Minibinder design against a putative lactoylglutathione lyase relative

The target is a putative enzyme from Rhodobacterales, related to lactoylglutathione lyase, and the sequence used here may be just one domain of it. Its site takes in a helical face, a neighbouring strand and nearby loops, with a mix of charged and hydrophobic side chains.

Target sequence: MTPYFTVPDADGFITFLHALFGAELIKDTRYDNGTIQHARLRIGTSVLMLNQATRDYPANISQIHIQVSDAAAAYAKALELGAISLMSPNLRPHGEHMAGITDPFGNIWWLASRA

Starting binder, a 91-residue minibinder: NSNYFKIDKEVLEKIKKEAEKIAKEKGIEFTSLSAEKSRLVYRFKSKKDAEEVEKILKKVIKKHGLKVAFAGIIKVEEPKNFYNLGVLIRR

This is the structural model for those sequences.
Amino acid sequence: MTPYFTVPDADGFITFLHALFGAELIKDTRYDNGTIQHARLRIGTSVLMLNQATRDYPANISQIHIQVSDAAAAYAKALELGAISLMSPNLRPHGEHMAGITDPFGNIWWLASRA
Amino acid sequence: NSNYFKIDKEVLEKIKKEAEKIAKEKGIEFTSLSAEKSRLVYRFKSKKDAEEVEKILKKVIKKHGLKVAFAGIIKVEEPKNFYNLGVLIRR
């Protein structure tokens, strides 16, 4: 199962995911005008796909749960990058730290780490 | 997300031209992939050259009274042997 994002600014989203999660580009396919037609990213062992939103295929909102090494640190970094807090870091009953953010492109990220 | 990426088109173009002039004077080869809204994206064969242009862009952006929202040098597997520099500008 591979998440597929349609976003208002594909190049901006790729840059954000790199800055926050160290995303790298597996594939970067562009139209002649430089617009992202299809991109594939790797974050850790996970793959994500994305394209640039158009009038015929508008952007949508995705929610992603991601395991990170330090949920509070990832949350703080996300805010520095322009994300908006959805849920401040807190210890869950099952021993996980968890936080939530809305990224600058409208997607929701649930950041989790082992306590 | 209130106007976070709202940058005057003419200001973006000025930043692009100024940074590219400096990069060319240093003998750096690059391809401009995107210069729209609040973003500049460049492609390089050398990570070192991408790092130098990132430094140039940060200085030029600051000169125009703007801030870097986020930036990164992103390795690209396909097409092979490239690095993309993405820079997002904010007020």

All complexes of target and binder are computer models, and every outcome is a prediction drawn from them, not a measurement. In each trial a script makes one or more replacements in the incumbent, the best design so far, and the variant is compared with it.

The first trial, R43E on the binder's second strand, is predicted to be very harmful. R43 forms a salt bridge with target D28, although it also lies near the like charge of target R30. Glutamate finds no lasting partner, and the backbone hydrogen bond from binder K75 to target L25 disappears too. The salt bridge seems to matter more than any repulsion from R30.

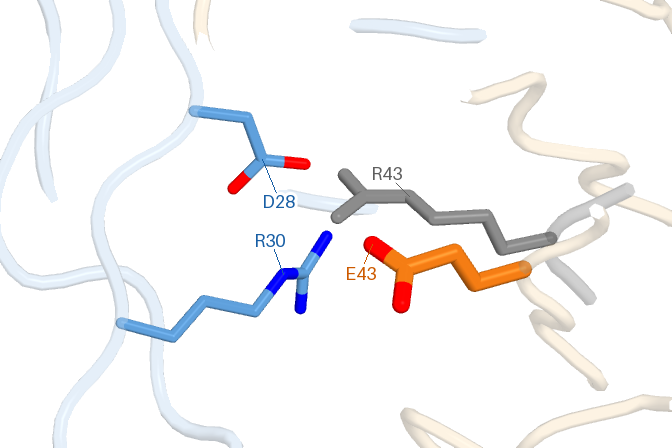
R43E beside target D28 and R30, with the old side chain in gray, the new one in orange and target residues in blue. Here and below, any dashes link polar atoms that lie close in one sampled model; only those that persist from model to model count as bonds in the text.

With R39S, on the same strand, predicted affinity rises. The arginine lies against target D9 and D11 and forms a salt bridge with D9. Serine hydrogen-bonds to D9 instead, and binder S34 comes to rest against D11, while binder I74 and K75 lose contacts with target E24 and L25. A shorter side chain may let this part of the sheet settle better against the target. R39S is carried forward in the new incumbent.

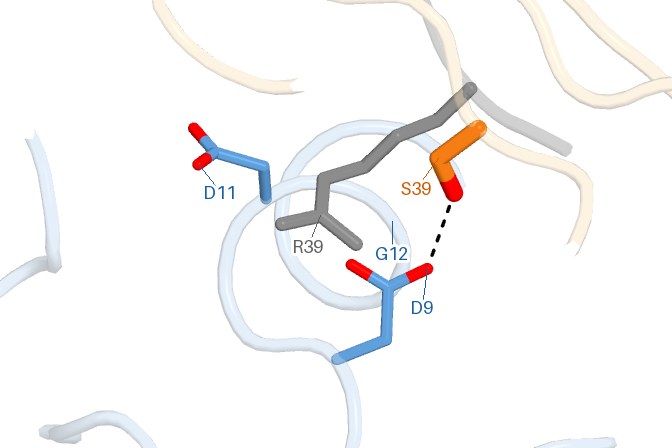
R39S with target D9, D11 and G12.

K17E, in the binder's first helix, is predicted to be harmless. Neither side chain keeps any contact with the target, which probably explains why a charge reversal goes unnoticed. With nothing gained, the incumbent stays.

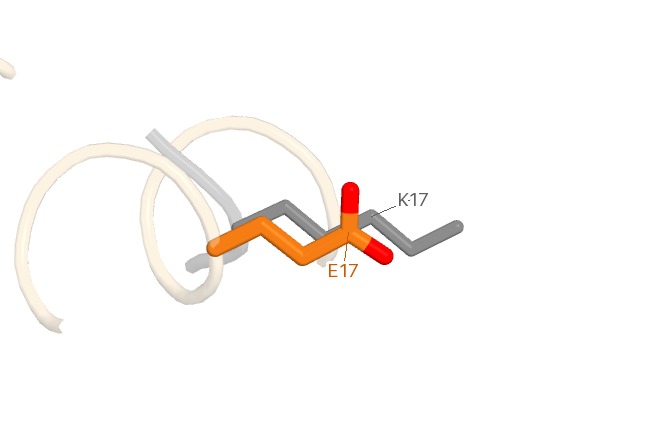
K17E, with no target residue near enough to be drawn.

Predicted affinity falls with L33V on the first strand. Leucine and valine both rest against target R30, but binder S34 loses target D11 and binder L88 loses target G12 and T15, even as I74 and K75 regain their earlier contacts. The shorter, beta-branched valine may seat the sheet differently. L33 is kept.

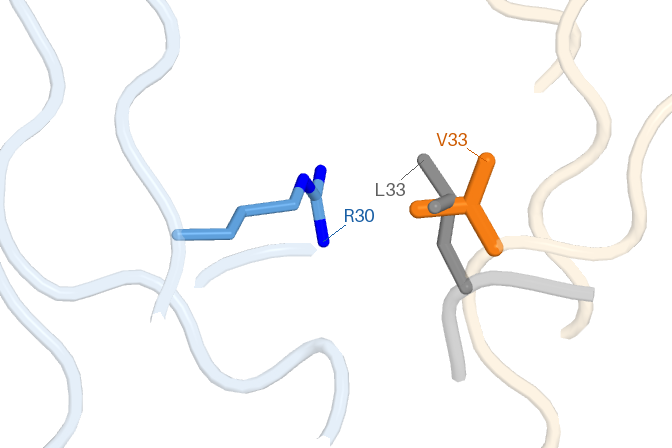
L33V next to target R30.

F70L, on the third strand, leaves predicted affinity about level. Phenylalanine covers target T15, F16 and L81, and leucine still reaches F16 and L81, with contacts both gained and lost elsewhere. This hydrophobic patch appears not to require an aromatic ring. The incumbent retains F70.

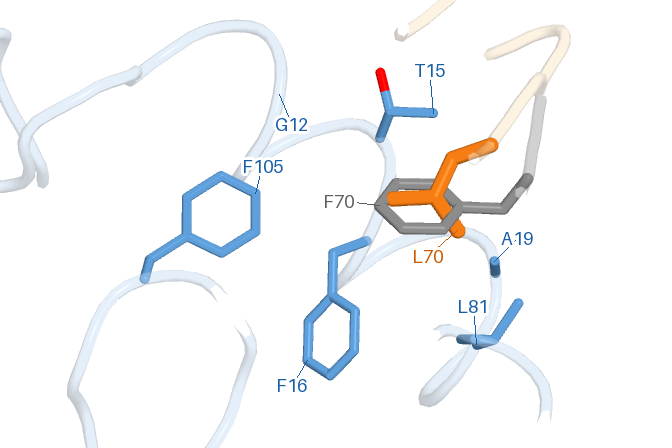
F70L among target G12, T15, F16, A19, L81 and F105.

The next trial combines V41K, I73V, E78N and R90H, and predicted affinity falls steeply. The variant cannot be placed reliably on the target, so its contacts are unknown. In the incumbent, V41 sits against target D11, I73 only grazes target H18, and R90 has no regular partner. E78 lies along target K27 and makes backbone hydrogen bonds to target I26 and D28. No single replacement can be blamed, and all are dropped.

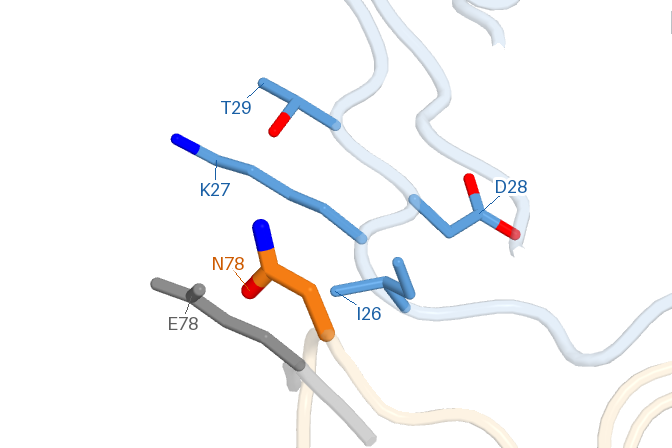
E78N with target I26, K27, D28 and T29, the variant being laid onto the earlier design's pose.

Y4T, in the binder's N-terminal loop, is predicted to be harmful. Neither residue touches the target consistently. Binder K37 gains a hydrogen bond to the backbone of target P8 and binder S34 leaves target D11, but these shifts do not clearly explain the result. Y4 stays.

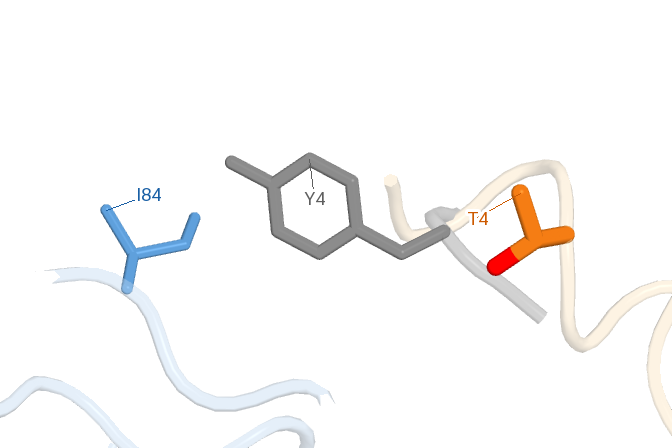
Y4T near target I84.

For N1S, the prediction is essentially unchanged. The binder's first residue makes no persistent contact with the target as either asparagine or serine, and the replacement is not adopted.

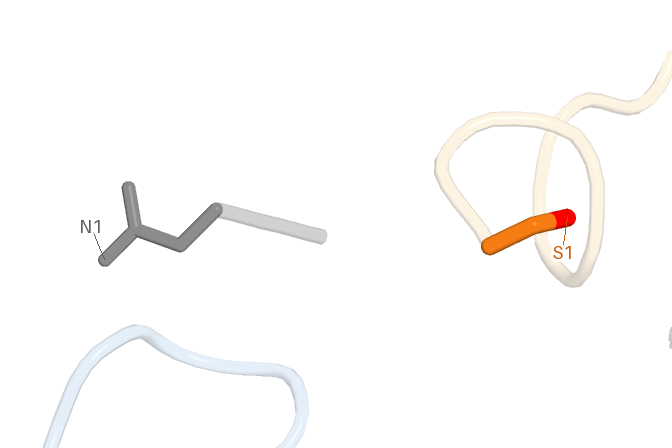
N1S, with the old binder laid onto the new pose and no target residue close enough to show.

F5Y lowers predicted affinity. The phenylalanine, also in the N-terminal loop, lies against target G82 and P104, whereas tyrosine keeps only P104. The added hydroxyl may be awkward to accommodate in a largely nonpolar contact, so the incumbent's ring looks the better fit and remains.

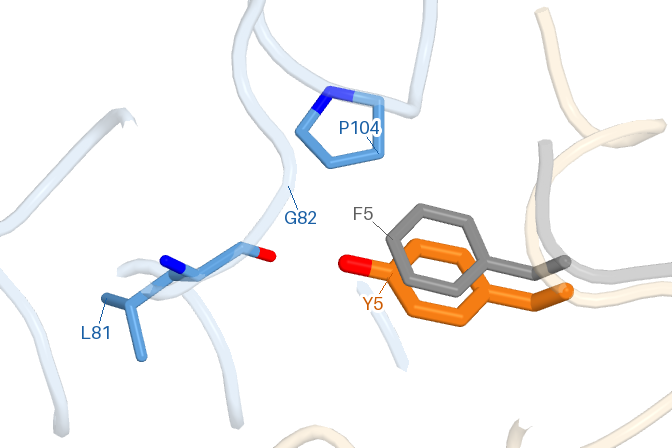
F5Y with target L81, G82 and P104.

Together, A69I, V76A, E78D and L88F are predicted to be harmful. On the third strand, I69 makes a fuller contact with target L81 than alanine does. In the following loop, A76 still meets target L25, and D78 preserves the backbone bonds to target I26 and D28. On the fourth strand, F88 gives up leucine's contacts with target G12 and T15 and meets target F105 instead. That move away from the helix could be costly, but the trial does not isolate it. The set is discarded.

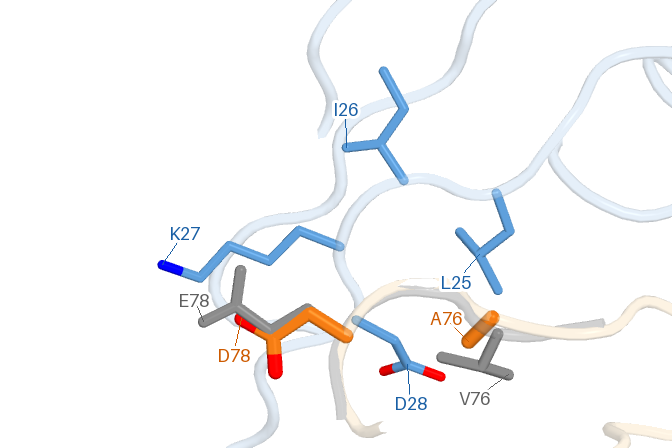
E78D and V76A along target L25, I26, K27 and D28.

Predicted affinity falls sharply when Y4L, L33V, E77K and E78K are combined. L4 stays clear of the target, and V33 still touches target R30. E77 lies near the like charge of target E24 and forms a salt bridge with target R42, while K77 bridges to E24 and loses R42. K78 puts a positive charge beside target K27. Both lysines keep their backbone hydrogen bonds, but binder L88 again loses target G12 and T15. L33V is already unfavorable alone, and the charge reversals may add to the cost. The incumbent stands.

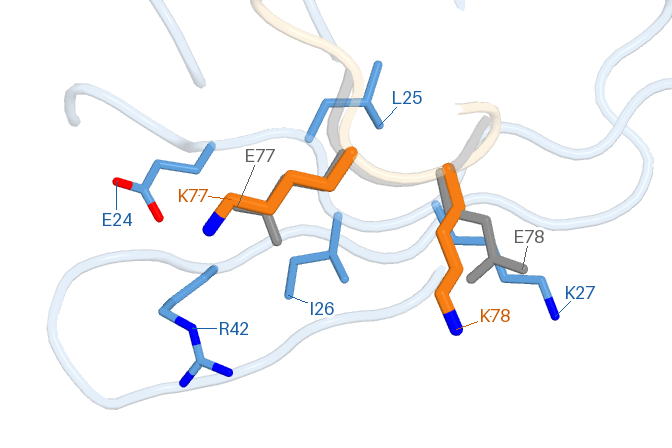
E77K and E78K facing target E24, L25, I26, K27 and R42.

G86F, on the fourth strand, is predicted to be harmful. Glycine only brushes target T15, whereas phenylalanine reaches target D11, I14, T15 and L25. Meanwhile binder S39 loses its hydrogen bond to target D9, and binder I74 trades target I14 for E24. The ring may be too bulky for the gap, displacing its neighbours even as it adds contacts of its own. Glycine is retained.

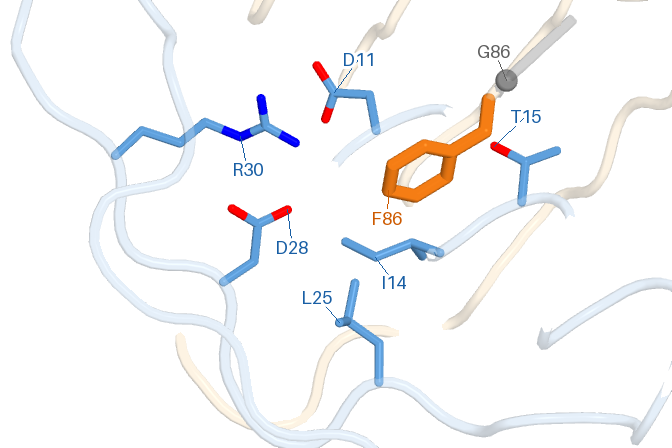
G86F amid target D11, I14, T15, L25, D28 and R30.

The replacement E36N, on the first strand, is predicted to be helpful. Glutamate has no stable partner, while asparagine rests against target D9, and binder S34 gains a hydrogen bond to that same residue. Removing a negative charge near the acidic D9 and D11 plausibly allows a closer approach. Farther off, binder F5 moves from target P104 to L81, and binder F70 from target F16 to H18. This variant becomes the incumbent.

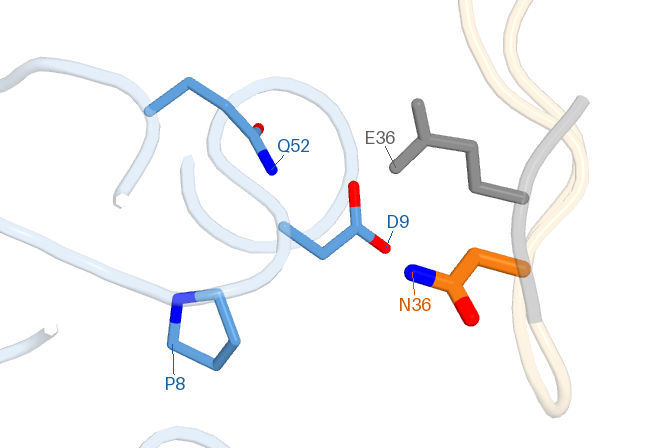
E36N with target P8, D9 and Q52.

With K6N, V41A, D49N and I74L in one trial, predicted affinity rises. Positions 6 and 49, in the N-terminal loop and second helix, are out of contact before and after. A41 keeps valine's contact with target D11, and L74 keeps isoleucine's with target H18 and L25. Binder N36 takes over from S34 in hydrogen-bonding to target D9, and binder E78 gains a salt bridge to target K27 and a backbone bond to target D28. The reshaped side chains at 41 and 74 may improve the fit, but the credit belongs to the group, and all four are carried forward.

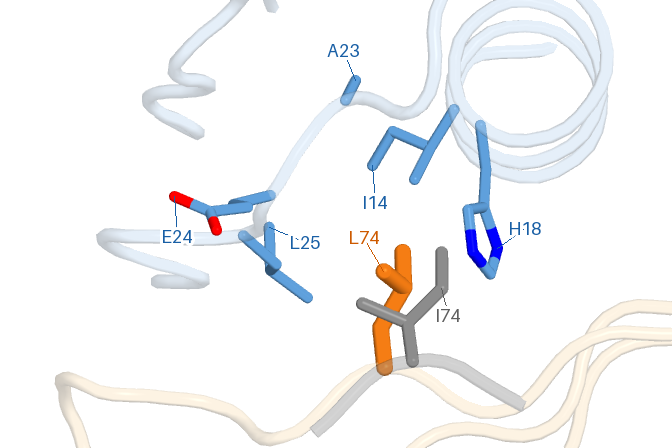
I74L beside target I14, H18, A23, E24 and L25.

S34R, R43G, L74F and V87I together are predicted to be very harmful. R34 adds target Q52 to serine's contact with D11, F74 adds target I14, and position 87 continues to skim target T15. Glycine at 43, however, removes the salt bridge to target D28, and binder N36 loses its hydrogen bond to target D9. The missing arginine is a likely contributor, given R43E, though the other replacements may share the blame. None is kept.

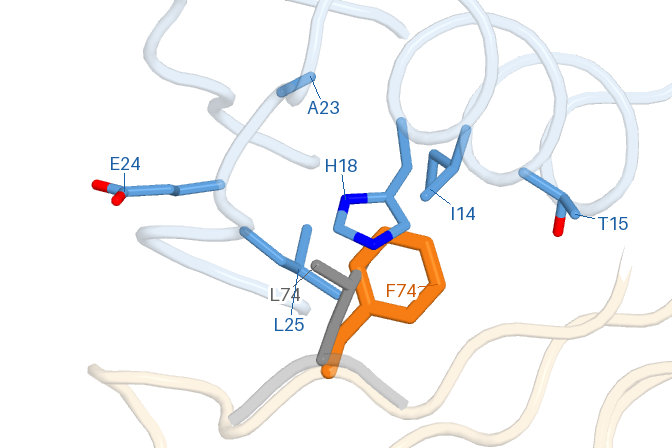
L74F with target I14, T15, H18, A23, E24 and L25.

S39N makes little difference to predicted affinity. Asparagine sits against target G12 in place of serine's hydrogen bond to target D9, and the bond from binder N36 to D9 also goes. Those bonds therefore seem dispensable, which suggests that the earlier gain at 39 owes more to shedding the long arginine. The incumbent keeps serine.

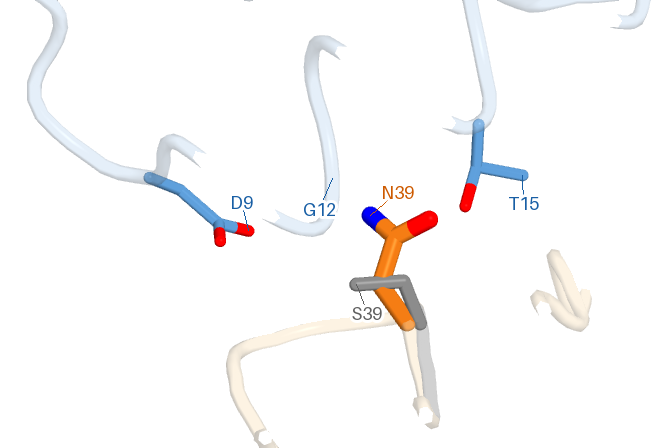
S39N near target D9, G12 and T15.

On its own, E78D is predicted to be harmless. Aspartate reproduces the backbone hydrogen bonds to target I26 and D28 and the salt bridge to target K27, so either acid appears to serve. This also hints that the loss in the earlier group containing E78D comes from its companions, although that trial uses a different incumbent. E78 remains.

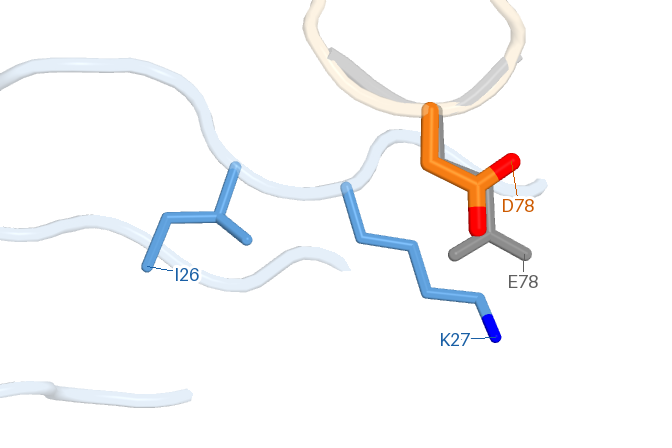
E78D against target I26 and K27.

Combining L33M, R43I, I73R and L74F brings a large fall in predicted affinity. M33 extends from target R30 to G34, R73 loses the faint contact with target H18, and F74 again adds target I14. I43 leans on R30 but cannot form a salt bridge with target D28, and binder N84 loses its hydrogen bond to D28 as well. Leaving that aspartate without these partners is a plausible cause, though the replacements cannot be separated. The variant is set aside.

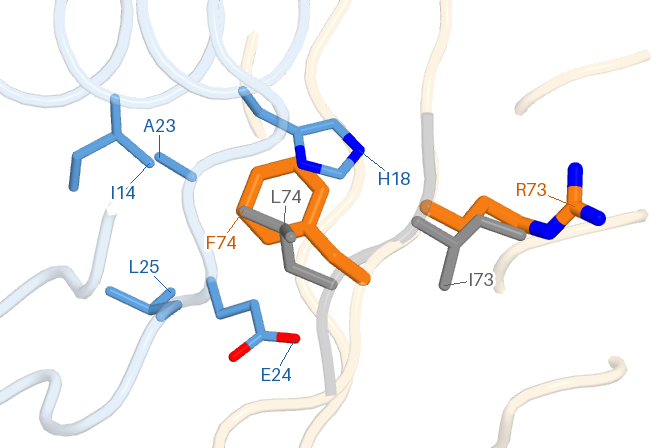
L74F and I73R with target I14, H18, A23, E24 and L25.

The best design overall is the incumbent carrying K6N, E36N, R39S, V41A, D49N and I74L. Its predicted affinity is far higher than that of the starting binder, and its interface is modelled with confidence.

Final sequence: NSNYFNIDKEVLEKIKKEAEKIAKEKGIEFTSLSANKSSLAYRFKSKKNAEEVEKILKKVIKKHGLKVAFAGILKVEEPKNFYNLGVLIRR

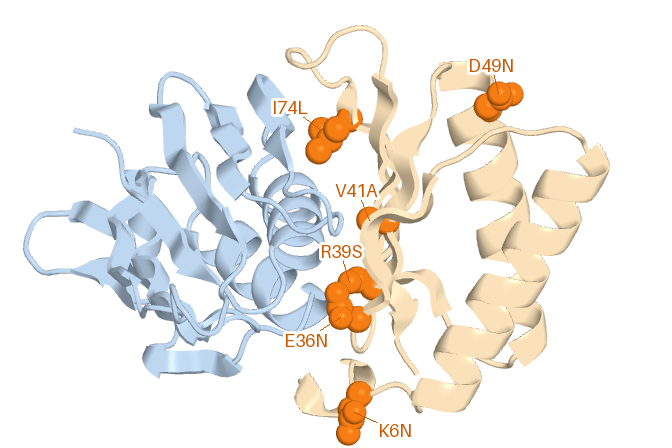
The whole final complex, with the target in pale blue, the binder in pale orange and side chains that differ from the start as orange spheres.

Against this target, the predictions favor arginine at binder position 43, paired with target D28, which binder N84 also hydrogen-bonds. Every variant lacking that arginine fares much worse, though only R43E tests it alone. The best design also runs the backbone of binder 77 and 78 along target L25 to D28, with glutamate at 77 facing target R42 and either acid at 78 facing target K27. Near target D9 and D11, the predictions favor compact, neutral side chains, namely asparagine at 36 and serine or asparagine at 39, with alanine at 41 supported only as part of a group.

Nonpolar binder residues carry the rest of the modelled interface: F5 by target L81 and G82, L33 on target R30, phenylalanine or leucine at 70 and L88 on the target's helical face, and L74 and V76 over target L25. The predictions argue against a bulky ring at 86, valine at 33, tyrosine at 5, threonine at 4 and, less certainly, lysines at 77 and 78. Extra contacts are not enough to raise predicted affinity here, and even a salt bridge, like that of R39, can be worth giving up for a smaller side chain.